# A nanobody against a Propioniciclava acetyltransferase

A leucine, its oily side chain exposed on the face of a helix, lay at the center of our site on ribosomal-protein-alanine N-acetyltransferase from Propioniciclava.

The target sequence was: MSPRLARLADAPHIAALEESFPTGRWSLDAWTQEMTSHRAQVLVEGDGESVPLGVAAFSVAGETCDLNRVIVAPAARRGGVALRLLLGGLAWAEEQGATQMMLEVEDGNEPALALYQQIGFVTLARRANYYGPGRDALVMALPLGEQA

The starting nanobody was: QVQLVESGGGLVQAGGSLRLSCAASGNISRLSLVGWYRQTPGSQRELVATILARNFNYAGNTNYVDSVKGRFTISGDNAKNTVYLQMSSLKPEDTAVYYCNLLDARGIGSGESNYWGQGTQVTVSS

This is the structural model for those sequences.
Amino acid sequence: MSPRLARLADAPHIAALEESFPTGRWSLDAWTQEMTSHRAQVLVEGDGESVPLGVAAFSVAGETCDLNRVIVAPAARRGGVALRLLLGGLAWAEEQGATQMMLEVEDGNEPALALYQQIGFVTLARRANYYGPGRDALVMALPLGEQA
Amino acid sequence: QVQLVESGGGLVQAGGSLRLSCAASGNISRLSLVGWYRQTPGSQRELVATILARNFNYAGNTNYVDSVKGRFTISGDNAKNTVYLQMSSLKPEDTAVYYCNLLDARGIGSGESNYWGQGTQVTVSS
């Protein structure tokens, strides 16, 4: 299965996927706004009939594309879903003229860190207590473009 | 439109080795994920290994299903637009049709992103 552009009809299924995560959930309205924004792209991996295997949201402001959220169904983990969604976002970011992609990830989230490092993201900064006391964020970036 | 052609399949005794090749008709984009999948009759295709085309020389750009780790190696050659699967210590349960897959992320928005080869048979006799 491969990623595709999300459609508005996917939004209820994406909201259902959010129920698998205890924190950081986006509302149905937030997903819908992201799908209709000209500065954003939402990619989904799924058949459109049920809860997708995964979904990711990206946005561009100026020369920077941000990975705003990526979620993968627990049963679909370790199948490469997040990697494929990220590759799609990178392709879109380059098409938009972005010169880097940036993200925040909680320090200690080893599966996510391994994935981002595999793609080539490097840590630029640490933000203390970003996710709460003792829960730091790592700010990571990947240069974009043919010569990057 | 990318065409993928697999080769290198055949009959081999258990414990033996085979090398599969997947030749692409054009350049493999750095934003591509290339993989090998396998299928037995009556089952869905299952992942075997993937390699990220961003840097074929970087060992961290591969993933393997647990059942083949340490026995199979996926690699790529940019100059030949070709991805390989080196299979060693083959077992009868490795018998399947092996398919090459290319996901070119540049085509996701247009729907022209996912390509499959025709498959090559691997048969491992005991």

That leucine was target Leu87, with residues numbered sequentially along each chain rather than by an antibody scheme. Binder Leu52 and Ala105 rested on it, while binder Leu31, Leu33 and Leu103 met its helical neighbors. Binder Ile108 and Asn114 reached the target's N-terminus.

All structures and effects on binding here came from a predictive model, with nothing measured at the bench. Each mutant was built on the best design so far and compared with it.

## CDR3 and the target's N-terminus

The first mutant, Asn114Gln, ranked about the same as the start. Both amide side chains lay against target Ser2, so the extra length apparently added nothing, and asparagine stayed.

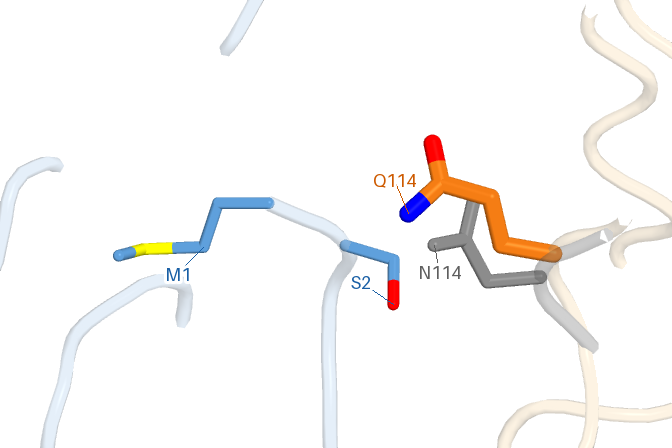
Asn114Gln is shown beside target Met1 and Ser2, with the old side chain gray, the new one orange and target residues blue. Each close-up shows one of several predicted models, with close polar atoms joined by dashes; the text goes by what most predictions agree on, which may be fewer bonds.

With Leu103Arg+Ile108Phe, computed binding went down. The nanobody took a different pose, in which position 103 moved from target Arg84 to Leu83, and position 108 left target Pro3 and Arg4 without finding a lasting partner. Charge repulsion from Arg84 or the bulk of phenylalanine could have been responsible.

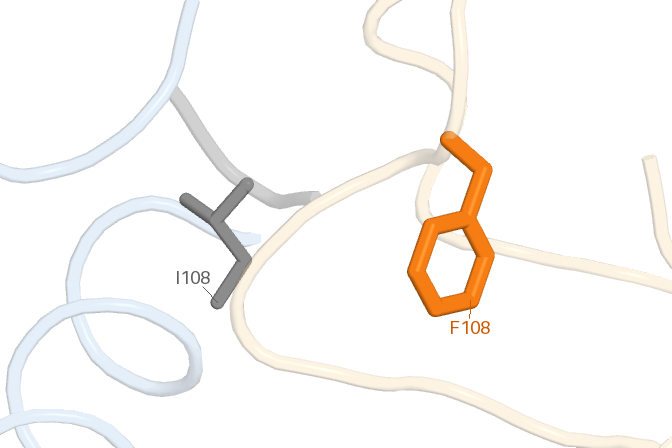
Ile108Phe is shown with the old binder laid onto the new pose and no target residue near enough to draw.

Leu103Ile+Ser113Tyr ranked worse. Binder Ser113 had only grazed target Ser2, whereas tyrosine covered Ser2, Pro3 and Arg84 and hydrogen-bonded to that arginine. But the pose shifted: position 103 traded target Arg84 for Leu87, and binder Ile108 traded target Arg4 for Leu87. New contacts alone did not make a better design.

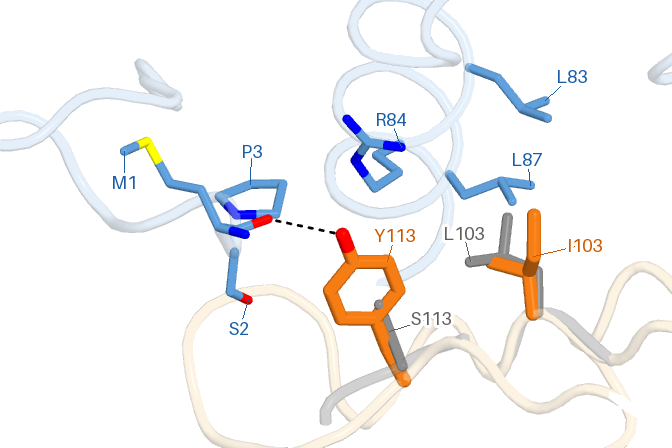
Ser113Tyr and Leu103Ile appear near target Ser2, Pro3, Arg84 and Leu87, with the old binder superimposed on the new pose.

## CDR1 and the central helix

Leu33Gly made the nanobody far less likely to bind, by the model. Leucine had leaned on target Leu83, and with glycine the model could not place the binder reliably. This suggested that the side chain served as a hydrophobic anchor, though glycine may also have loosened the loop.

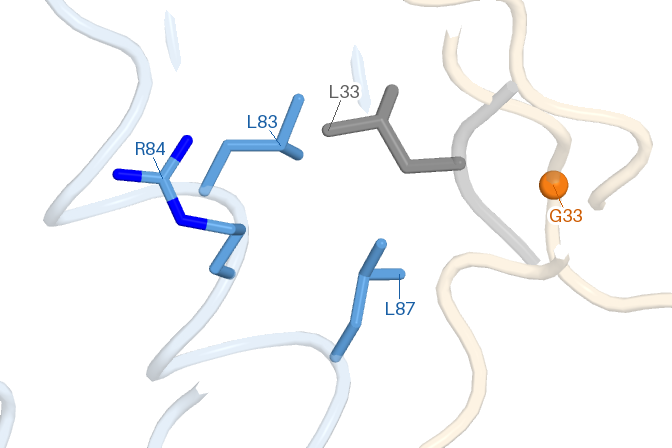
Leu33Gly is shown opposite target Leu83, Arg84 and Leu87.

Ser29Tyr ranked better and became the best design so far. Serine had made no consistent contact, but tyrosine lay against target Ala91 and hydrogen-bonded to Glu94. A long ring tipped with a hydroxyl seemed well suited to a small nonpolar residue beside an acid. Binder Leu31 also gained target Leu87, while binder Ile108 exchanged target Arg4 for Leu43 and Gly88.

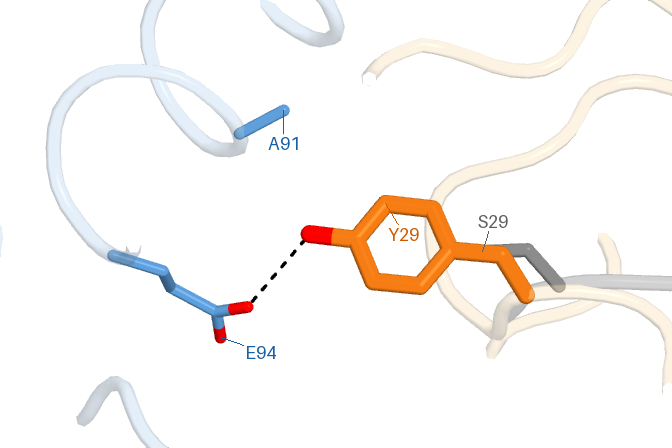
Ser29Tyr is shown with target Ala91 and Glu94.

## Around target Leu83, Arg84 and Leu87

For Leu52Ile+Leu103Trp, computed binding went up, and both substitutions were carried forward. In CDR2, position 52 moved from target Leu87 to Leu83, Gln118 and Ile119. At position 103, where leucine had met only target Arg84, tryptophan spanned Pro3, Arg84 and Leu87 and hydrogen-bonded to Ser2. Its broad ring plausibly bridged the helix and the N-terminus, although this mutant could not divide the credit.

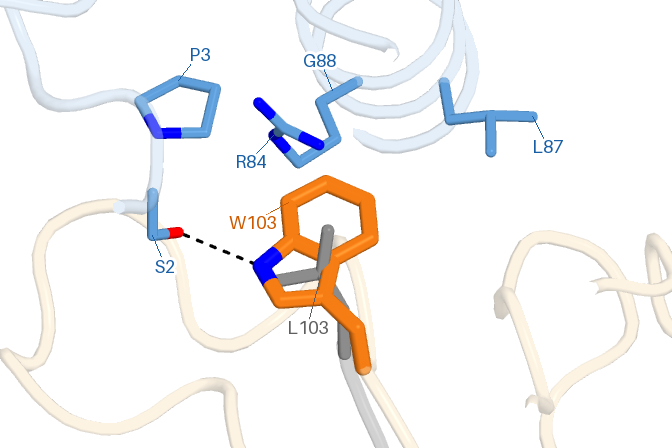
Leu103Trp appears among target Ser2, Pro3, Arg84 and Leu87.

Leu33Arg+Ile108Met ranked far worse. Binder position 33 gave up its hydrophobic contact with target Leu83 and put a positive charge near Arg84. Methionine at 108 kept target Pro3 and reached Gly88, but lost Arg4 and Leu43. Repulsion between the arginines was a likely contributor, though either substitution could have hurt.

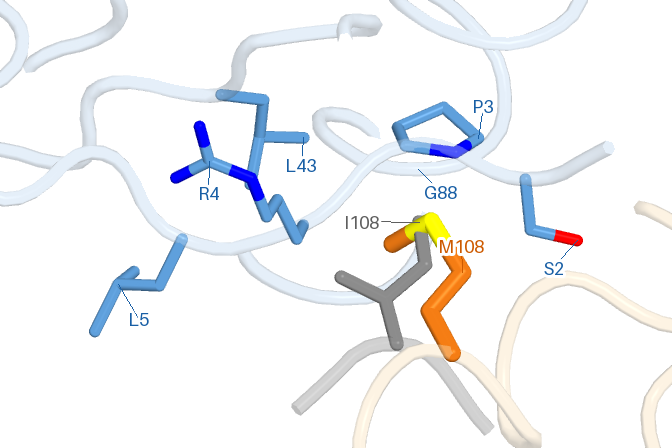
Ile108Met is shown near target Pro3, Arg4, Leu43 and Gly88.

Leu33Gly came up again, now alongside Tyr29, Ile52 and Trp103, and computed binding fell steeply. Glycine lost target Leu83 and only brushed Leu87. Binder Tyr29 slipped off target Ala91, and binder Trp103 lost its hydrogen bond. New contacts, from binder Tyr37 to target Arg84 and binder Leu47 to target Gly79, evidently did not compensate.

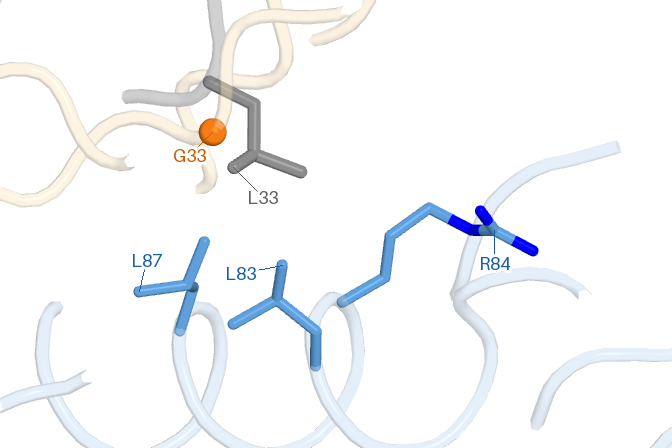
Leu33Gly appears beside target Leu83, Arg84 and Leu87.

Ala105Pro+Ser113Thr was more likely to bind, by the model, and became the best design so far. Proline kept alanine's contact with target Leu87 and added Ala91, while threonine turned a glancing touch on target Ser2 into a hydrogen bond. Binder Leu31 also regained target Leu87, which it had lost when Ile52 and Trp103 came in. Fuller coverage of the helix, a stiffer CDR3 or the new bond could each have helped.

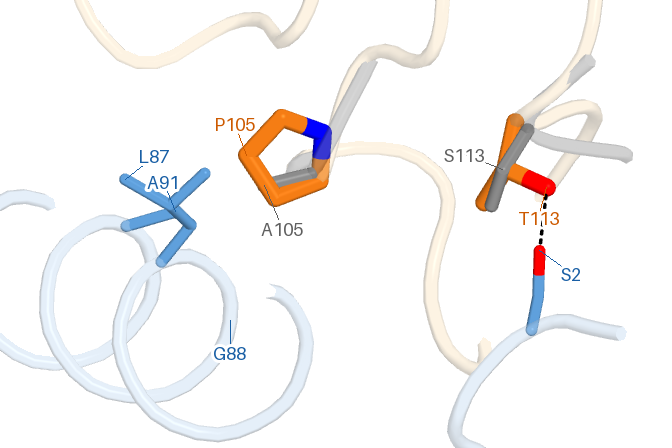
Ala105Pro and Ser113Thr are shown with target Ser2, Leu87, Gly88 and Ala91.

## The flanks at target Glu94 and Leu43

Leu31Asn+Ile108Glu lowered computed binding. Asparagine kept target Leu90 and hydrogen-bonded to Glu94, but let go of Leu87. Glutamate held none of isoleucine's contacts with target Pro3, Arg4 and Leu43. Both substitutions put polar groups where hydrocarbon had been, and a new salt bridge from binder Arg54 to target Glu94 apparently could not offset that.

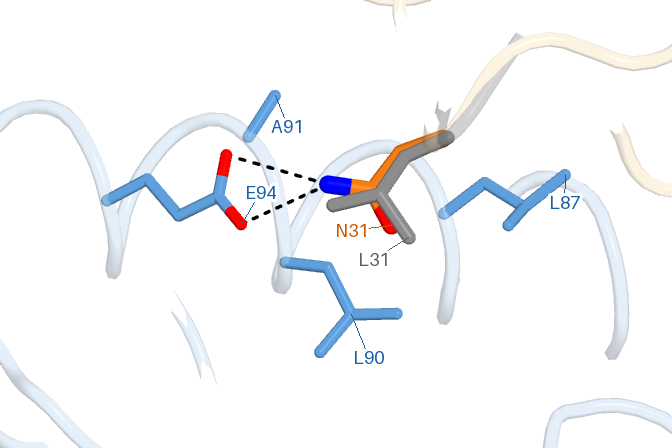
Leu31Asn is shown facing target Leu87, Leu90, Ala91 and Glu94.

The mutant Arg30Thr+Ile108Pro ranked worse. Binder Arg30 had formed a salt bridge with target Glu94 and a hydrogen bond to the backbone of Gly145, and the short, neutral threonine made neither. Proline at 108 merely skimmed target Leu43, so both flanks lost contact at once.

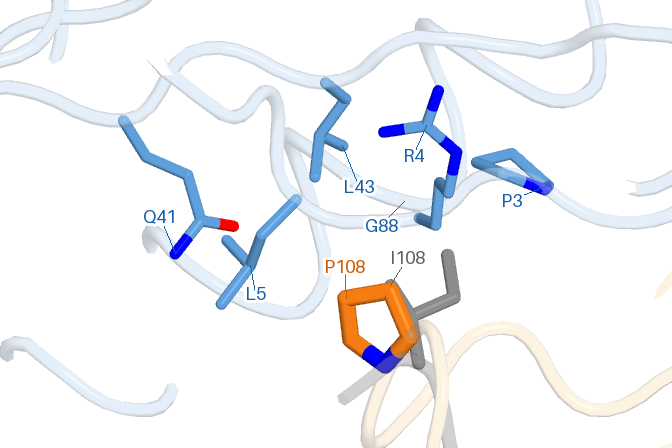
Ile108Pro, from the mutant carrying Thr30, appears near target Pro3, Arg4 and Leu43.

With Arg30Lys+Ile108Pro, computed binding also went down. Lysine preserved both of arginine's interactions, while proline reached target Arg4 and Leu43 but missed Pro3. As in the previous mutant, binder Arg54 and Thr113 lost their hydrogen bonds to target Ile119 and Ser2, respectively. Suspicion therefore fell on the proline, although it was never tested alone.

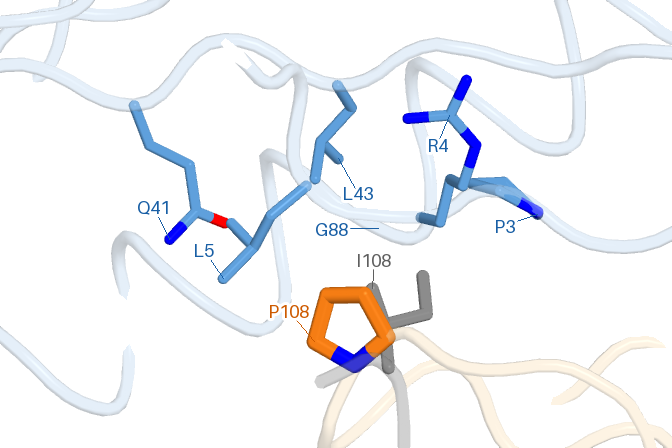
Ile108Pro, from the mutant carrying Lys30, appears near target Pro3, Arg4 and Leu43.

## CDR3 along the helix

Trp103Val left the design less likely to bind, by the model. Valine came just within reach of target Ser2, giving up the hydrogen bond and the contacts with Pro3, Arg84 and Leu87. This single substitution showed that tryptophan mattered in its own right, probably because a small side chain could not span the gap.

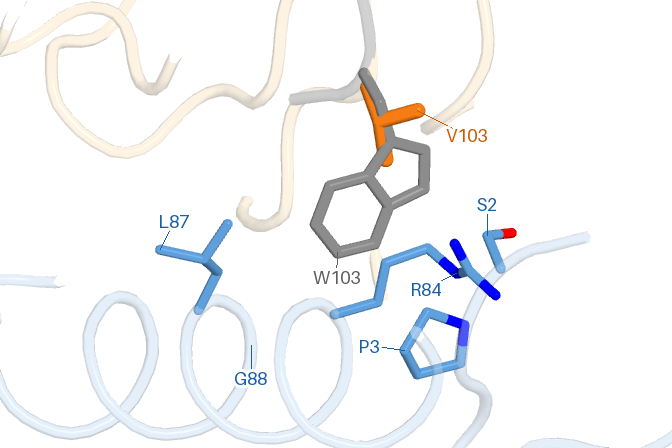
Trp103Val is shown among target Ser2, Pro3, Arg84 and Leu87.

Pro105Glu+Ile108Asp ranked far worse. The pose changed, with glutamate keeping target Leu87 but losing Ala91, and aspartate finding no stable partner. Carboxylates are costly to pull out of water, which may explain why this pair suited a largely nonpolar surface so poorly.

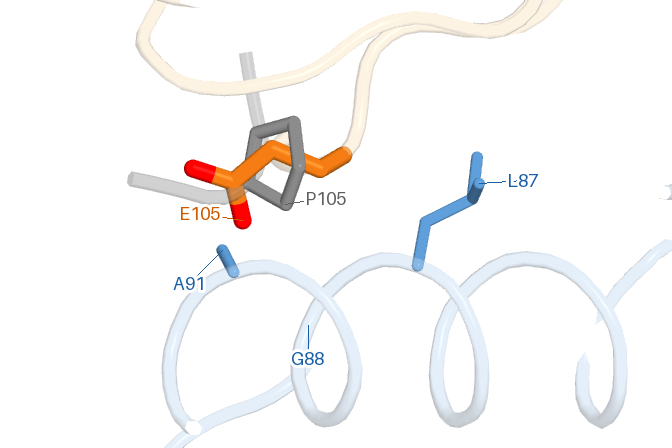
Pro105Glu appears beside target Leu87, Gly88 and Ala91.

Pro105Leu+Asn114Leu left computed binding essentially unchanged and was not kept. Leucine at 105 held target Leu87 and exchanged Ala91 for Pro3 and Gly88. Leucine at 114 could not make the hydrogen bond that asparagine by then formed with target Ser2, and binder Arg54 and Trp103 lost hydrogen bonds too. Added nonpolar contact may have balanced the polar losses.

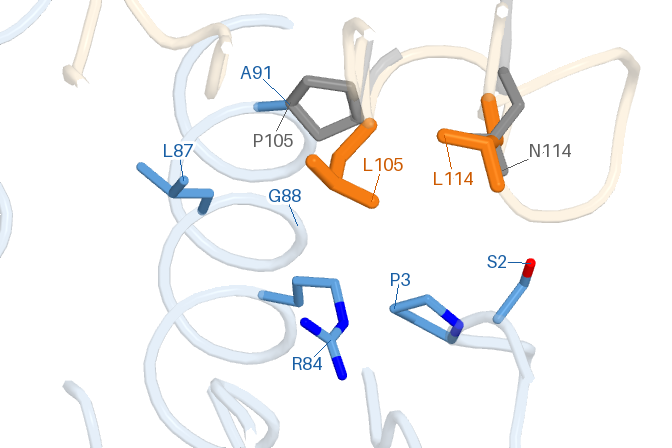
Pro105Leu and Asn114Leu are shown with target Ser2, Pro3, Leu87, Gly88 and Ala91.

Arg106Leu+Ile108Arg sent computed binding sharply down. Binder Arg106 had hardly met target Ala91, whereas leucine settled against Ala91 and Glu95. Arginine at 108, however, lost the patch of target Pro3, Arg4 and Leu43, and binder Leu31 came off target Leu87. The lost hydrophobic fit probably outweighed the gain, perhaps aggravated by the like charge of target Arg4.

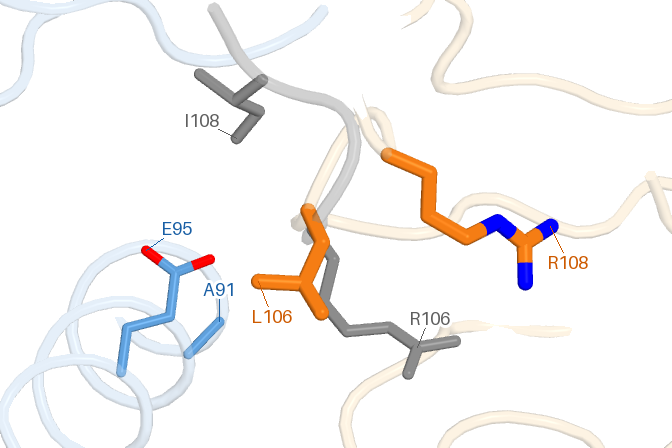
Ile108Arg and Arg106Leu appear with target Ala91 and Glu95, the old binder overlaid on the new pose.

## The whole interface

The best design overall carried Ser29Tyr+Leu52Ile+Leu103Trp+Ala105Pro+Ser113Thr. It ranked far better than the start, and its interface was predicted with confidence.

Its sequence was: QVQLVESGGGLVQAGGSLRLSCAASGNIYRLSLVGWYRQTPGSQRELVATIIARNFNYAGNTNYVDSVKGRFTISGDNAKNTVYLQMSSLKPEDTAVYYCNLWDPRGIGSGETNYWGQGTQVTVSS

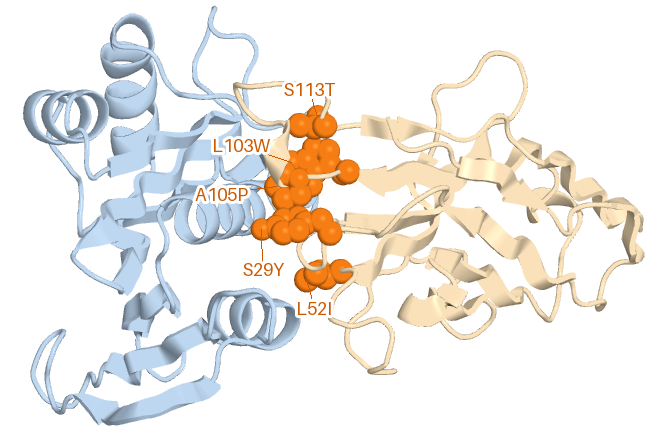
The final complex is shown with the target pale blue, the binder pale orange and the side chains that differ from the start as orange spheres.

So what did this target want? The predictions favored a hydrophobic cover over the helix around target Leu87. The clearest evidence supported leucine at binder position 33, against target Leu83, and tryptophan at 103, reaching from the helix to the N-terminus. Binder Leu31, Ile52 and Pro105 completed the cover, with leucine apparently tolerable at 105. Isoleucine at 108 seemed to fit target Pro3, Arg4 and Leu43: every mutant replacing it ranked worse, though each carried a second substitution.

Around that core, the favored design placed polar partners. Binder Tyr29 and Arg30 met target Glu94, binder Arg54 and Asn55 bonded to the target backbone at Ile119 and Gln118, and binder Thr113 and Asn114 bonded to target Ser2.

The predictions argued against shrinking binder positions 33 or 103 and, less directly, against putting charge at 33, 103, 105 or 108. They favored extending the rim while keeping the hydrophobic center seated.